Client: The target is a carboxymuconolactone decarboxylase-like domain-containing protein from Clostridia: MDFKEMMENFKKENGEIPKPLELLGQLDESLVVNHMTDMMFTYSKEAIPQKYKVLIALSAAIALGSQPCILNYTMRAKMAGASVQEIMEAFAIAKFSKAGTTLSSSLPALEWLVNNK

The starting binder is a nanobody, numbered sequentially along its chain: QVQLVESGGGLVQPGGSLRLSCAASGSNFRFSFNGWYRQAPGKQRELVAHITSFGIARYADSVKGRFTISRDNAKNTVYLQMNSLKPEDTAVYYCNEMRLKGGKGPPWFFLIEKSWGQGTQVTVSS

The predicted pose of the binder on its target:
């Protein structure tokens, strides 16, 4: 199956081609193929049930601050059977992890201030 | 609805070869991901090999160089050629198809659906 046929089949199944994949495909088809292959490989792992894989991805998206990914993974978590309560716990963990990173990243500045009062 | 039927398992001596087949019905090759997994008694099921509709394959380290996954799009069939078989390869082998099921909205959204076959026994012993 060539790349054009694959994208046409994707459009038939999903109603449209996502804009980032469409543009990337016009510039370098191999990057789209590799991205989609890696995504499917990632979700083929079985140690963590699908619902929790999506909650992990959501938490990572929150920590990275990617608004489109946060929306996408929230919707996917609901479709994978996550409750609102489970999604909010993932949000709370990601928020706190980011707050902890802010504190630890500030260590050199805090140390300098302590030593240069 | 996708149905997967494995065949080609059996008893073979160490060093021998087998070719497993996985025939899919009800599947249209969209962007899909087909794989072979195995489960030995008392162990967790593990990935053996997987292949995309573009023919990109990846293998578990334990089978690299001995196993080859391939697909025949005209027959909607995925194969696993197993060479230089060892007793450690003894397991029930399952084929699998993973598909993106579309959604709408920004960013683009989809579910991942998985289908499994019932398995075929491979036994490697003298």
């Amino acid at each position: 199956m060539d790349f054009k046929e694959m994208m046409e089949n994707f459009k038939k199944e999903n109603g449209e081609i996502p804009k980032p994949l469409e543009l990337l495909g016009q510039l370098d088809e191999s990057l789209v193929v590799n991205h989609m292959t890696d995504m499917m490989f990632t979700y083929s792992k079985e140690a963590i049930p699908q619902k929790y894989k999506v909650l992990i991805a959501l938490s990572a998206a929150i920590a990275l601050g990617s608004q489109p990914c946060i929306l996408n993974y929230t919707m996917r978590a609901k479709m994978a059977g996550a409750s609102v309560q489970e999604i909010m716990e993932a949000f709370a963990i990601a928020k706190f992890s980011k707050a902890g990173t802010t504190l630890s990243s500030s260590l050199p500045a805090l140390e300098w201030l302590v030593n240069n009062k | 609805q996708v149905q997967l039927v494995e065949s080609g398992g059996g008893l073979v001596q160490p060093g021998g070869s087998l070719r497993l087949s996985c025939a899919a019905s009800g599947s249209n090759f969209r962007f899909s991901f087909n794989g072979w997994y195995r489960q030995a008694p008392g162990k967790q099921r593990e990935l053996v090999a997987h292949i995309t509709s573009f023919g990109i394959a990846r293998y578990a380290d334990s089978v690299k160089g001995r196993f080859t996954i391939s697909r025949d799009n005209a027959k909607n069939t995925v194969y696993l050629q197993m060479n230089s078989l060892k007793p450690e390869d003894t397991a029930v082998y399952y084929c699998n198809e993973m598909r993106l099921k579309g959604g709408k909205g920004p960013p683009w959204f989809f579910l991942i659906e998985k289908s499994w076959g019932q398995g075929t026994q491979v036994t490697v012993s003298s």

Where do they meet?

Consultant: On a mostly helical surface. Target M40, F41 and Y43 form a hydrophobic patch, the binder's CDR3 extends to target L71 through M79, and its framework meets target S44 and E46. All structures and outcomes here are model predictions, untested by experiment. Each step is compared with the parent sequence, the best design so far.

Client: Binder S32 in CDR1 has no steady contact, and R58 in CDR2 grazes target F41. After S32R and R58K, does it bind more or less avidly?

Consultant: Apparently neither; predicted binding is unchanged. R32 forms a salt bridge with target E13, and K58 rests against F41 while keeping the positive charge. Neither is carried forward.

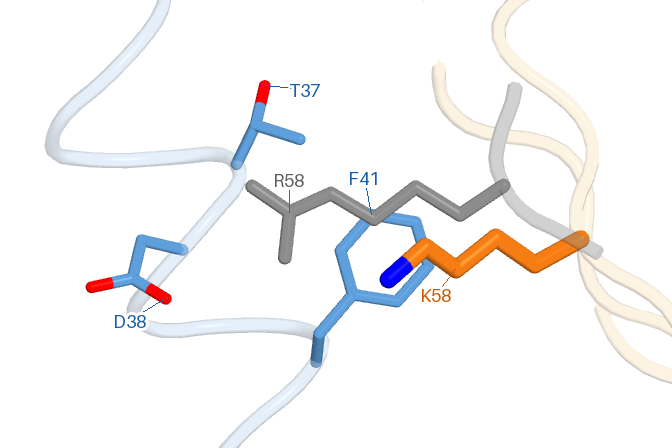
R58K near target T37, D38 and F41, with the old side chain gray, the new one orange and target residues blue. These views use one predicted model apiece and draw its polar contacts as dashes; some don't hold up in repeat predictions, and the text doesn't count them.

Client: In CDR3, K101 brushes target N14 and L111 lies against target M79. Do K101R and L111F leave binding better or worse?

Consultant: Neither; it looks about equal in the model. R101 remains marginal, and F111 adds target R76 without evident benefit. The parent sequence stays.

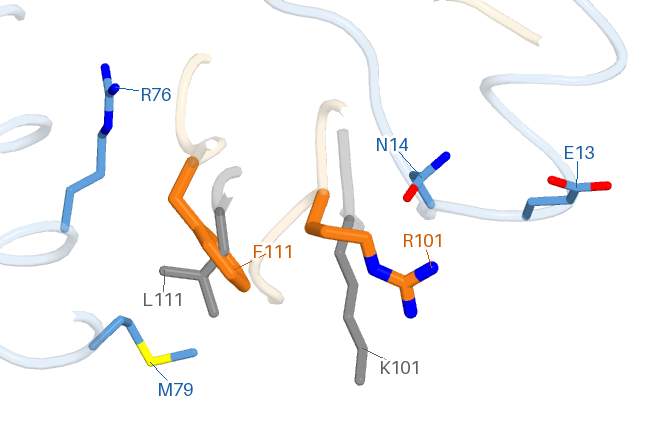
L111F and K101R with target E13, N14, R76 and M79.

Client: F54 in CDR2 sits against target M6 and V33. F54M with R58E would impair recognition. True?

Consultant: True, as predicted, and no reliable binding arrangement emerges. Losing the aromatic ring could hurt, as could placing a negative charge near target D38, but the pair cannot be separated.

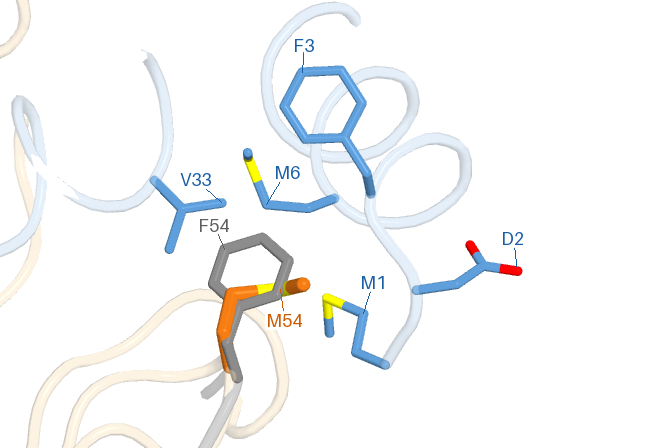
F54M laid onto the parent's pose, with target M1, F3, M6 and V33.

Client: W108 in CDR3 contacts target P18, and its backbone hydrogen-bonds to target N72. Weaker or stronger with W108L plus R58E?

Consultant: Weaker, by prediction, with the placement uncertain. Leucine offers less surface than tryptophan, but R58E appears in both weakened pairs and could account for either.

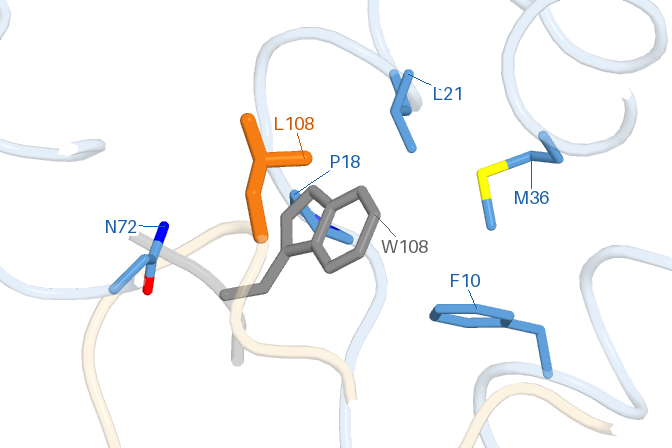
W108L with target F10, P18, M36 and N72.

Client: After R58P alone, replacing that light touch on F41, is binding more or less avid?

Consultant: Less avid, the model suggests, and it cannot settle on a position for the binder. Proline removes the charge and constrains the backbone; either may matter.

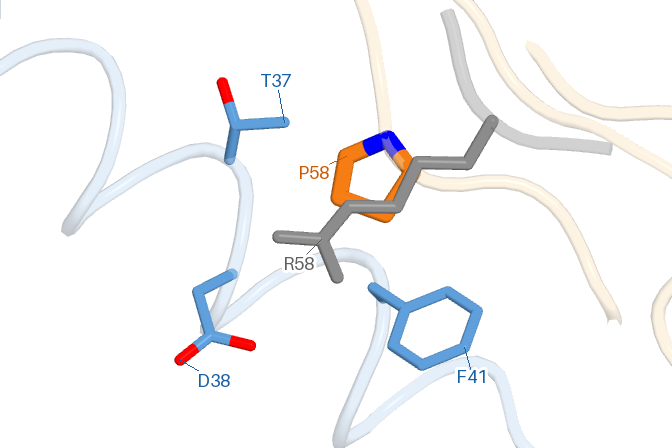
R58P with target T37, D38 and F41.

Client: M98 in CDR3 nestles against target M40, Y43 and S44. Tell me whether M98L binds better or worse.

Consultant: Neither; computed binding is about equal. Leucine keeps Y43 and S44 but loses M40, while binder F33 picks up S44. Another hydrophobic residue seems to serve, though the parent sequence keeps methionine.

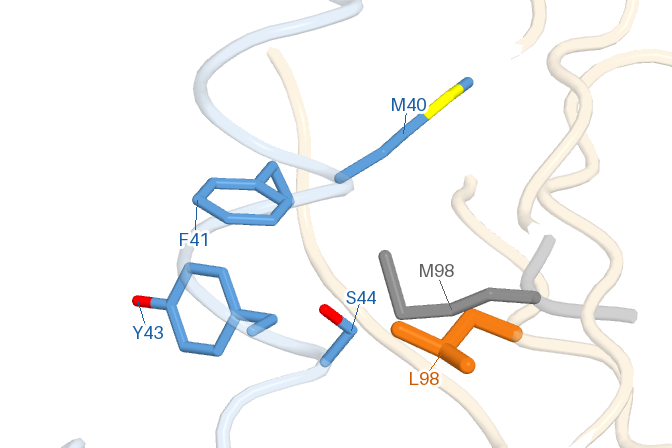
M98L with target M40, F41, Y43 and S44.

Client: R30 in CDR1 just reaches target M1, as R58 does F41. R30H with R58H would impair recognition. True?

Consultant: True; predicted recognition suffers, and the complex is poorly defined. Histidine is shorter and mostly neutral, so both positions lose reach and charge, with their shares unresolved.

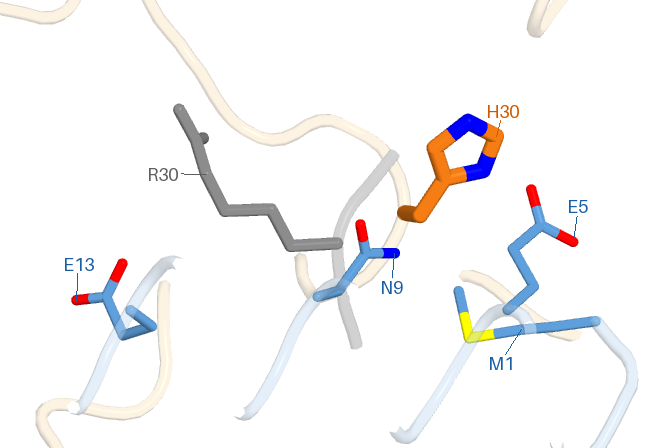
R30H with target M1, E5, N9 and E13.

Client: Weaker or stronger with only R58N, at that same edge of F41?

Consultant: Weaker in the prediction, with no dependable pose. Only lysine has been tolerated here, so I infer that a long, positive side chain matters, perhaps through attraction to target D38.

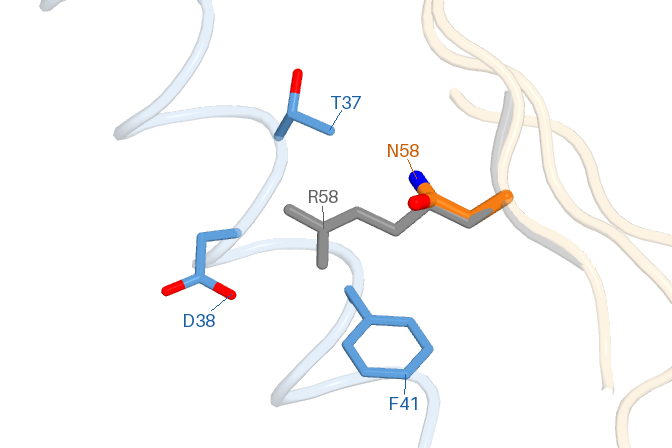
R58N laid onto the parent's pose, with target T37, D38 and F41.

Client: L100 in CDR3 leans on target M39 and M40. After L100V, is binding more or less avid?

Consultant: More avid, the model indicates, so L100V joins the parent sequence. Valine keeps only M39 and the binder shifts: its H50 and T52 reach M40, and F54 reaches target M1. Meanwhile W108 loses its bond to N72, and binder F109 leaves target M75 and R76. The smaller side chain may let CDR2 settle closer.

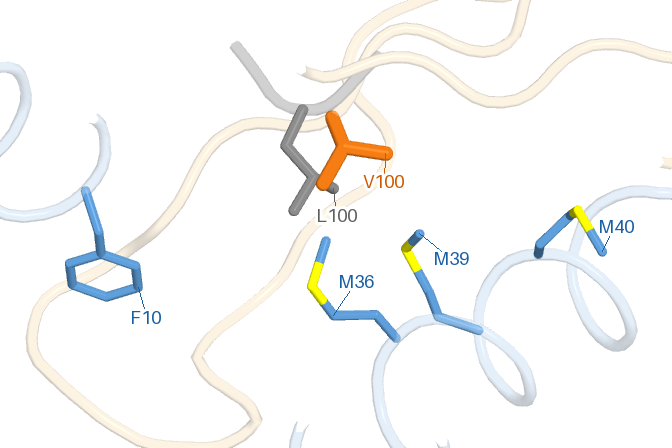
L100V with target F10, M36, M39 and M40.

Client: The backbone of G102 in CDR3 hydrogen-bonds to target N14. Does G102D leave binding better or worse?

Consultant: Far worse, by prediction, with no clear docking arrangement. The loop may need glycine's flexibility or small size, and aspartate also brings negative charge near target E13.

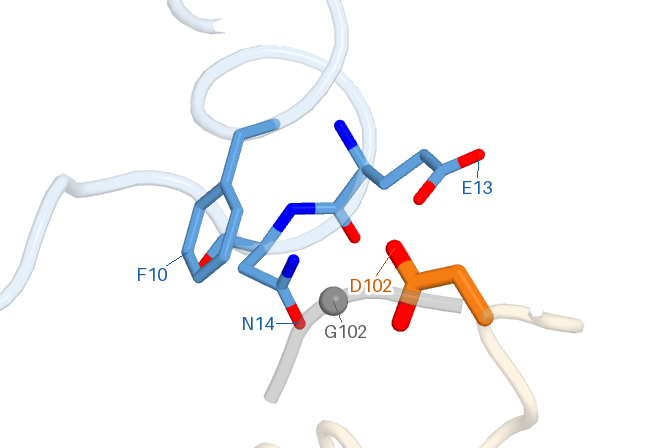
G102D laid onto the parent's pose, with target F10, E13 and N14.

Client: V100 touches M39, and F110 in CDR3 now lies on target N72, Y73 and R76. V100S with F110Y would impair recognition. True?

Consultant: True in the model, which leaves the binder's position unresolved. Both mutations add a hydroxyl to a nonpolar side chain, and burying either without a partner could be costly.

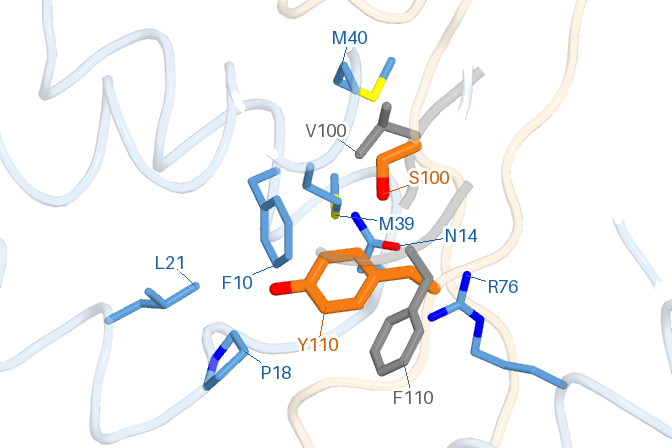
F110Y and V100S with target F10, M39, M40 and R76.

Client: R30 now makes a salt bridge with target E5. Weaker or stronger with R30N?

Consultant: Neither, as computed. Asparagine instead hydrogen-bonds to target N9 and rests against it, apparently an even trade. R30 stays.

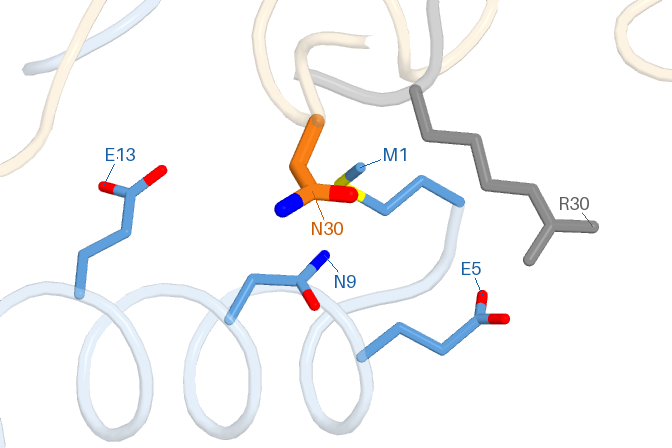
R30N with target M1, E5, N9 and E13.

Client: After F110V, replacing the ring against N72, Y73 and R76, is binding more or less avid?

Consultant: Apparently neither; modelled binding holds. Valine retains only R76, so the ring seems dispensable in this pose. The mutation is not kept.

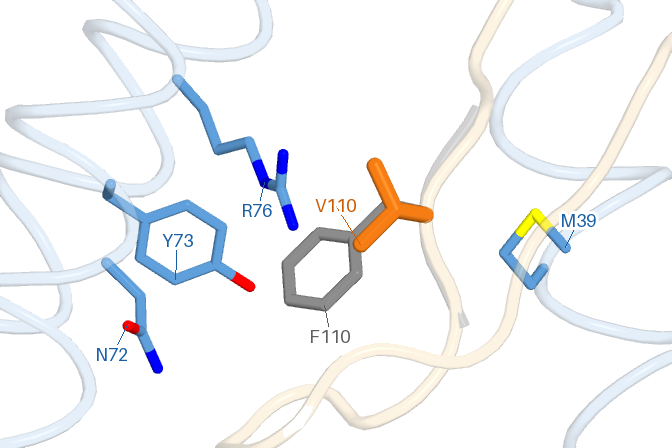
F110V with target M39, N72, Y73 and R76.

Client: I112 in CDR3 now only skims target R76. Is I112V better or worse?

Consultant: Neither; the prediction is about equal. Valine skims R76 too, so the missing methyl group probably contributes little. The parent sequence stands.

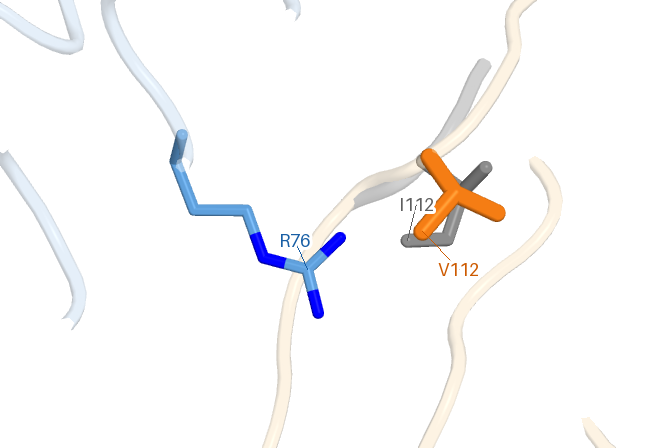
I112V with target R76.

Client: In CDR3, P107 contacts target Y73 and bonds through its backbone to target H35. K114 hydrogen-bonds to the backbone of target Y43 and pairs with E46. P107M with K114E would impair recognition. True?

Consultant: True, and severely, the model predicts; no trustworthy complex forms. Glutamate would face a like charge at E46, and losing proline may loosen the loop. Either could be responsible.

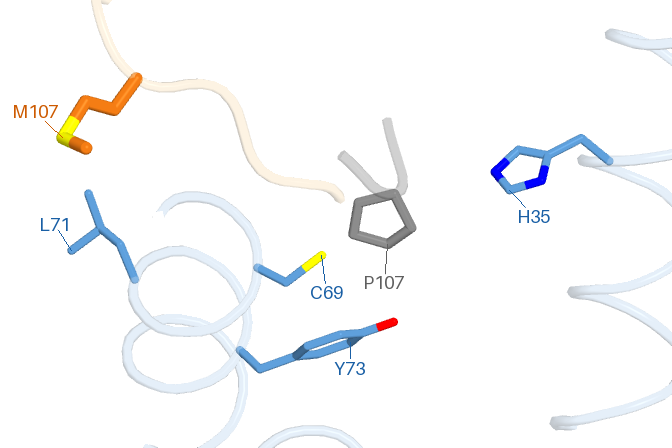
P107M laid onto the parent's pose, with target H35, C69, L71 and Y73.

Client: F54 now touches target M1, M6, V33 and M36. Weaker or stronger with F54Y plus P107M, replacing that proline by Y73?

Consultant: Weaker is the prediction, with the pose in doubt. A hydroxyl may suit those greasy neighbours poorly, but P107M is shared with the previous step and could explain the loss.

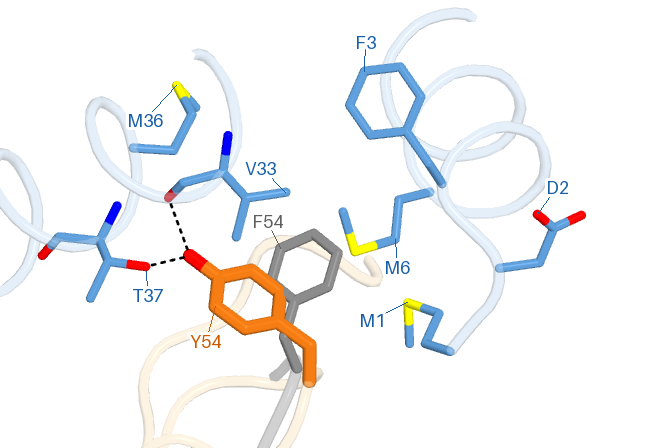
F54Y with target M1, M6, V33 and M36.

Client: S53 in CDR2 grazes target M1, and G103 in CDR3 lightly meets target F10, N14 and P18. After S53P and G103R, is binding more or less avid?

Consultant: Much more avid, by prediction, and both enter the parent sequence. P53 sits against M1 and M6, while R103 reaches target M79. The binder shifts, gaining a hydrogen bond from its N28 to target N9, as its F33 and F54 leave target M36. Proline may firm up CDR2 and arginine's long chain may add packing, but neither can take the credit alone.

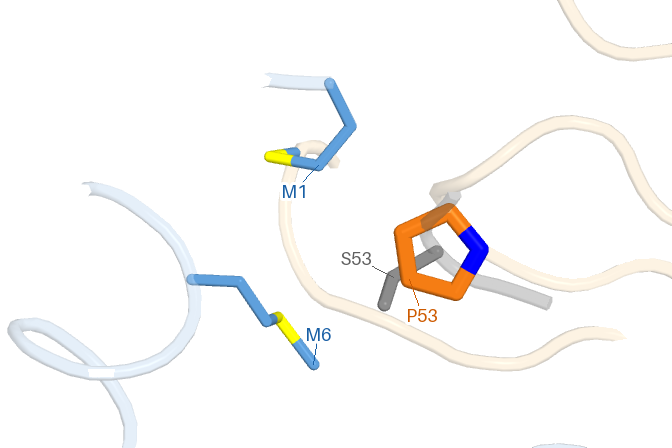
S53P with target M1 and M6.

Client: F109 in CDR3 is back against target M75, R76 and M79. Tell me whether F109V binds better or worse.

Consultant: Better, as modelled, and it is kept. Valine holds those contacts and adds target N72, perhaps because a compact side chain lets the loop lie closer to that helix.

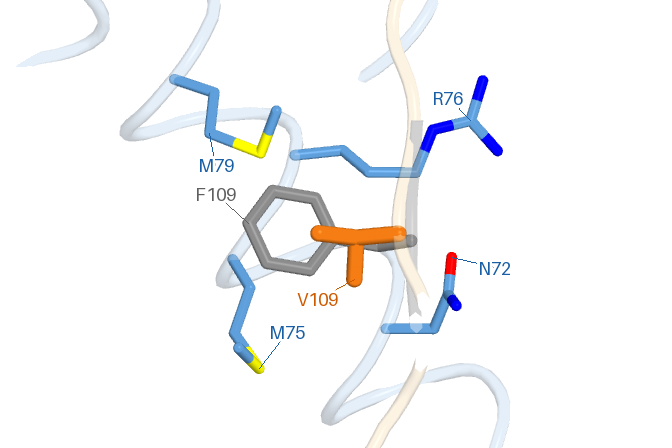
F109V with target N72, M75, R76 and M79.

Client: Which design comes out best overall?

Consultant: The one carrying L100V, S53P, G103R and F109V, predicted to bind far better than the start, with a well-defined interface: QVQLVESGGGLVQPGGSLRLSCAASGSNFRFSFNGWYRQAPGKQRELVAHITPFGIARYADSVKGRFTISRDNAKNTVYLQMNSLKPEDTAVYYCNEMRVKGRKGPPWVFLIEKSWGQGTQVTVSS

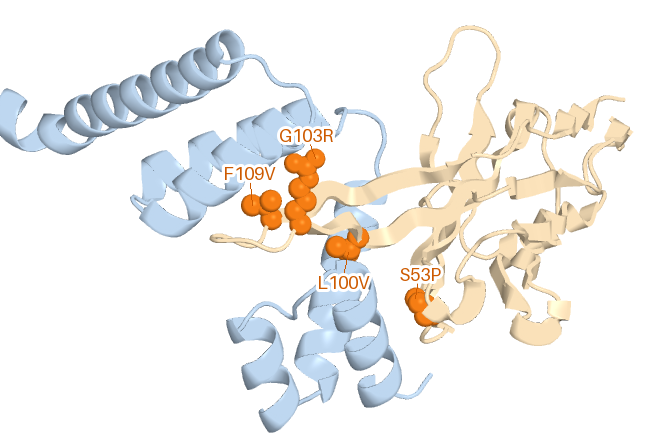
The whole final complex, with the target pale blue, the binder pale orange and the side chains that differ from the start as orange spheres.

Client: What does this target want from a binder?

Consultant: The predictions favor hydrophobic cover for its methionine-rich surface. Binder F31, P53 and F54 cover the region around target M1 and M6, while F33, L47, H50 and M98 meet the patch from M40 to S44. CDR3 residues 107 to 111 contact the stretch from target L71 to A80, with W108 also reaching P18. Bigger is not always better: valine is favored at binder 100 and 109.

They also favor positive side chains facing the target's acids. In the final model, binder R58 pairs with D38, and R45 and K114 with E46, though R30's bridge to E5 appears replaceable. Keep glycine at 102 for the backbone bond to target N14, and arginine or lysine at 58. Avoid aspartate at 102 and proline or asparagine at 58. Be wary of acids at 58 and 114, added hydroxyls at 54, 100 and 110, and replacing P107 or W108, though those warnings rest on paired mutations.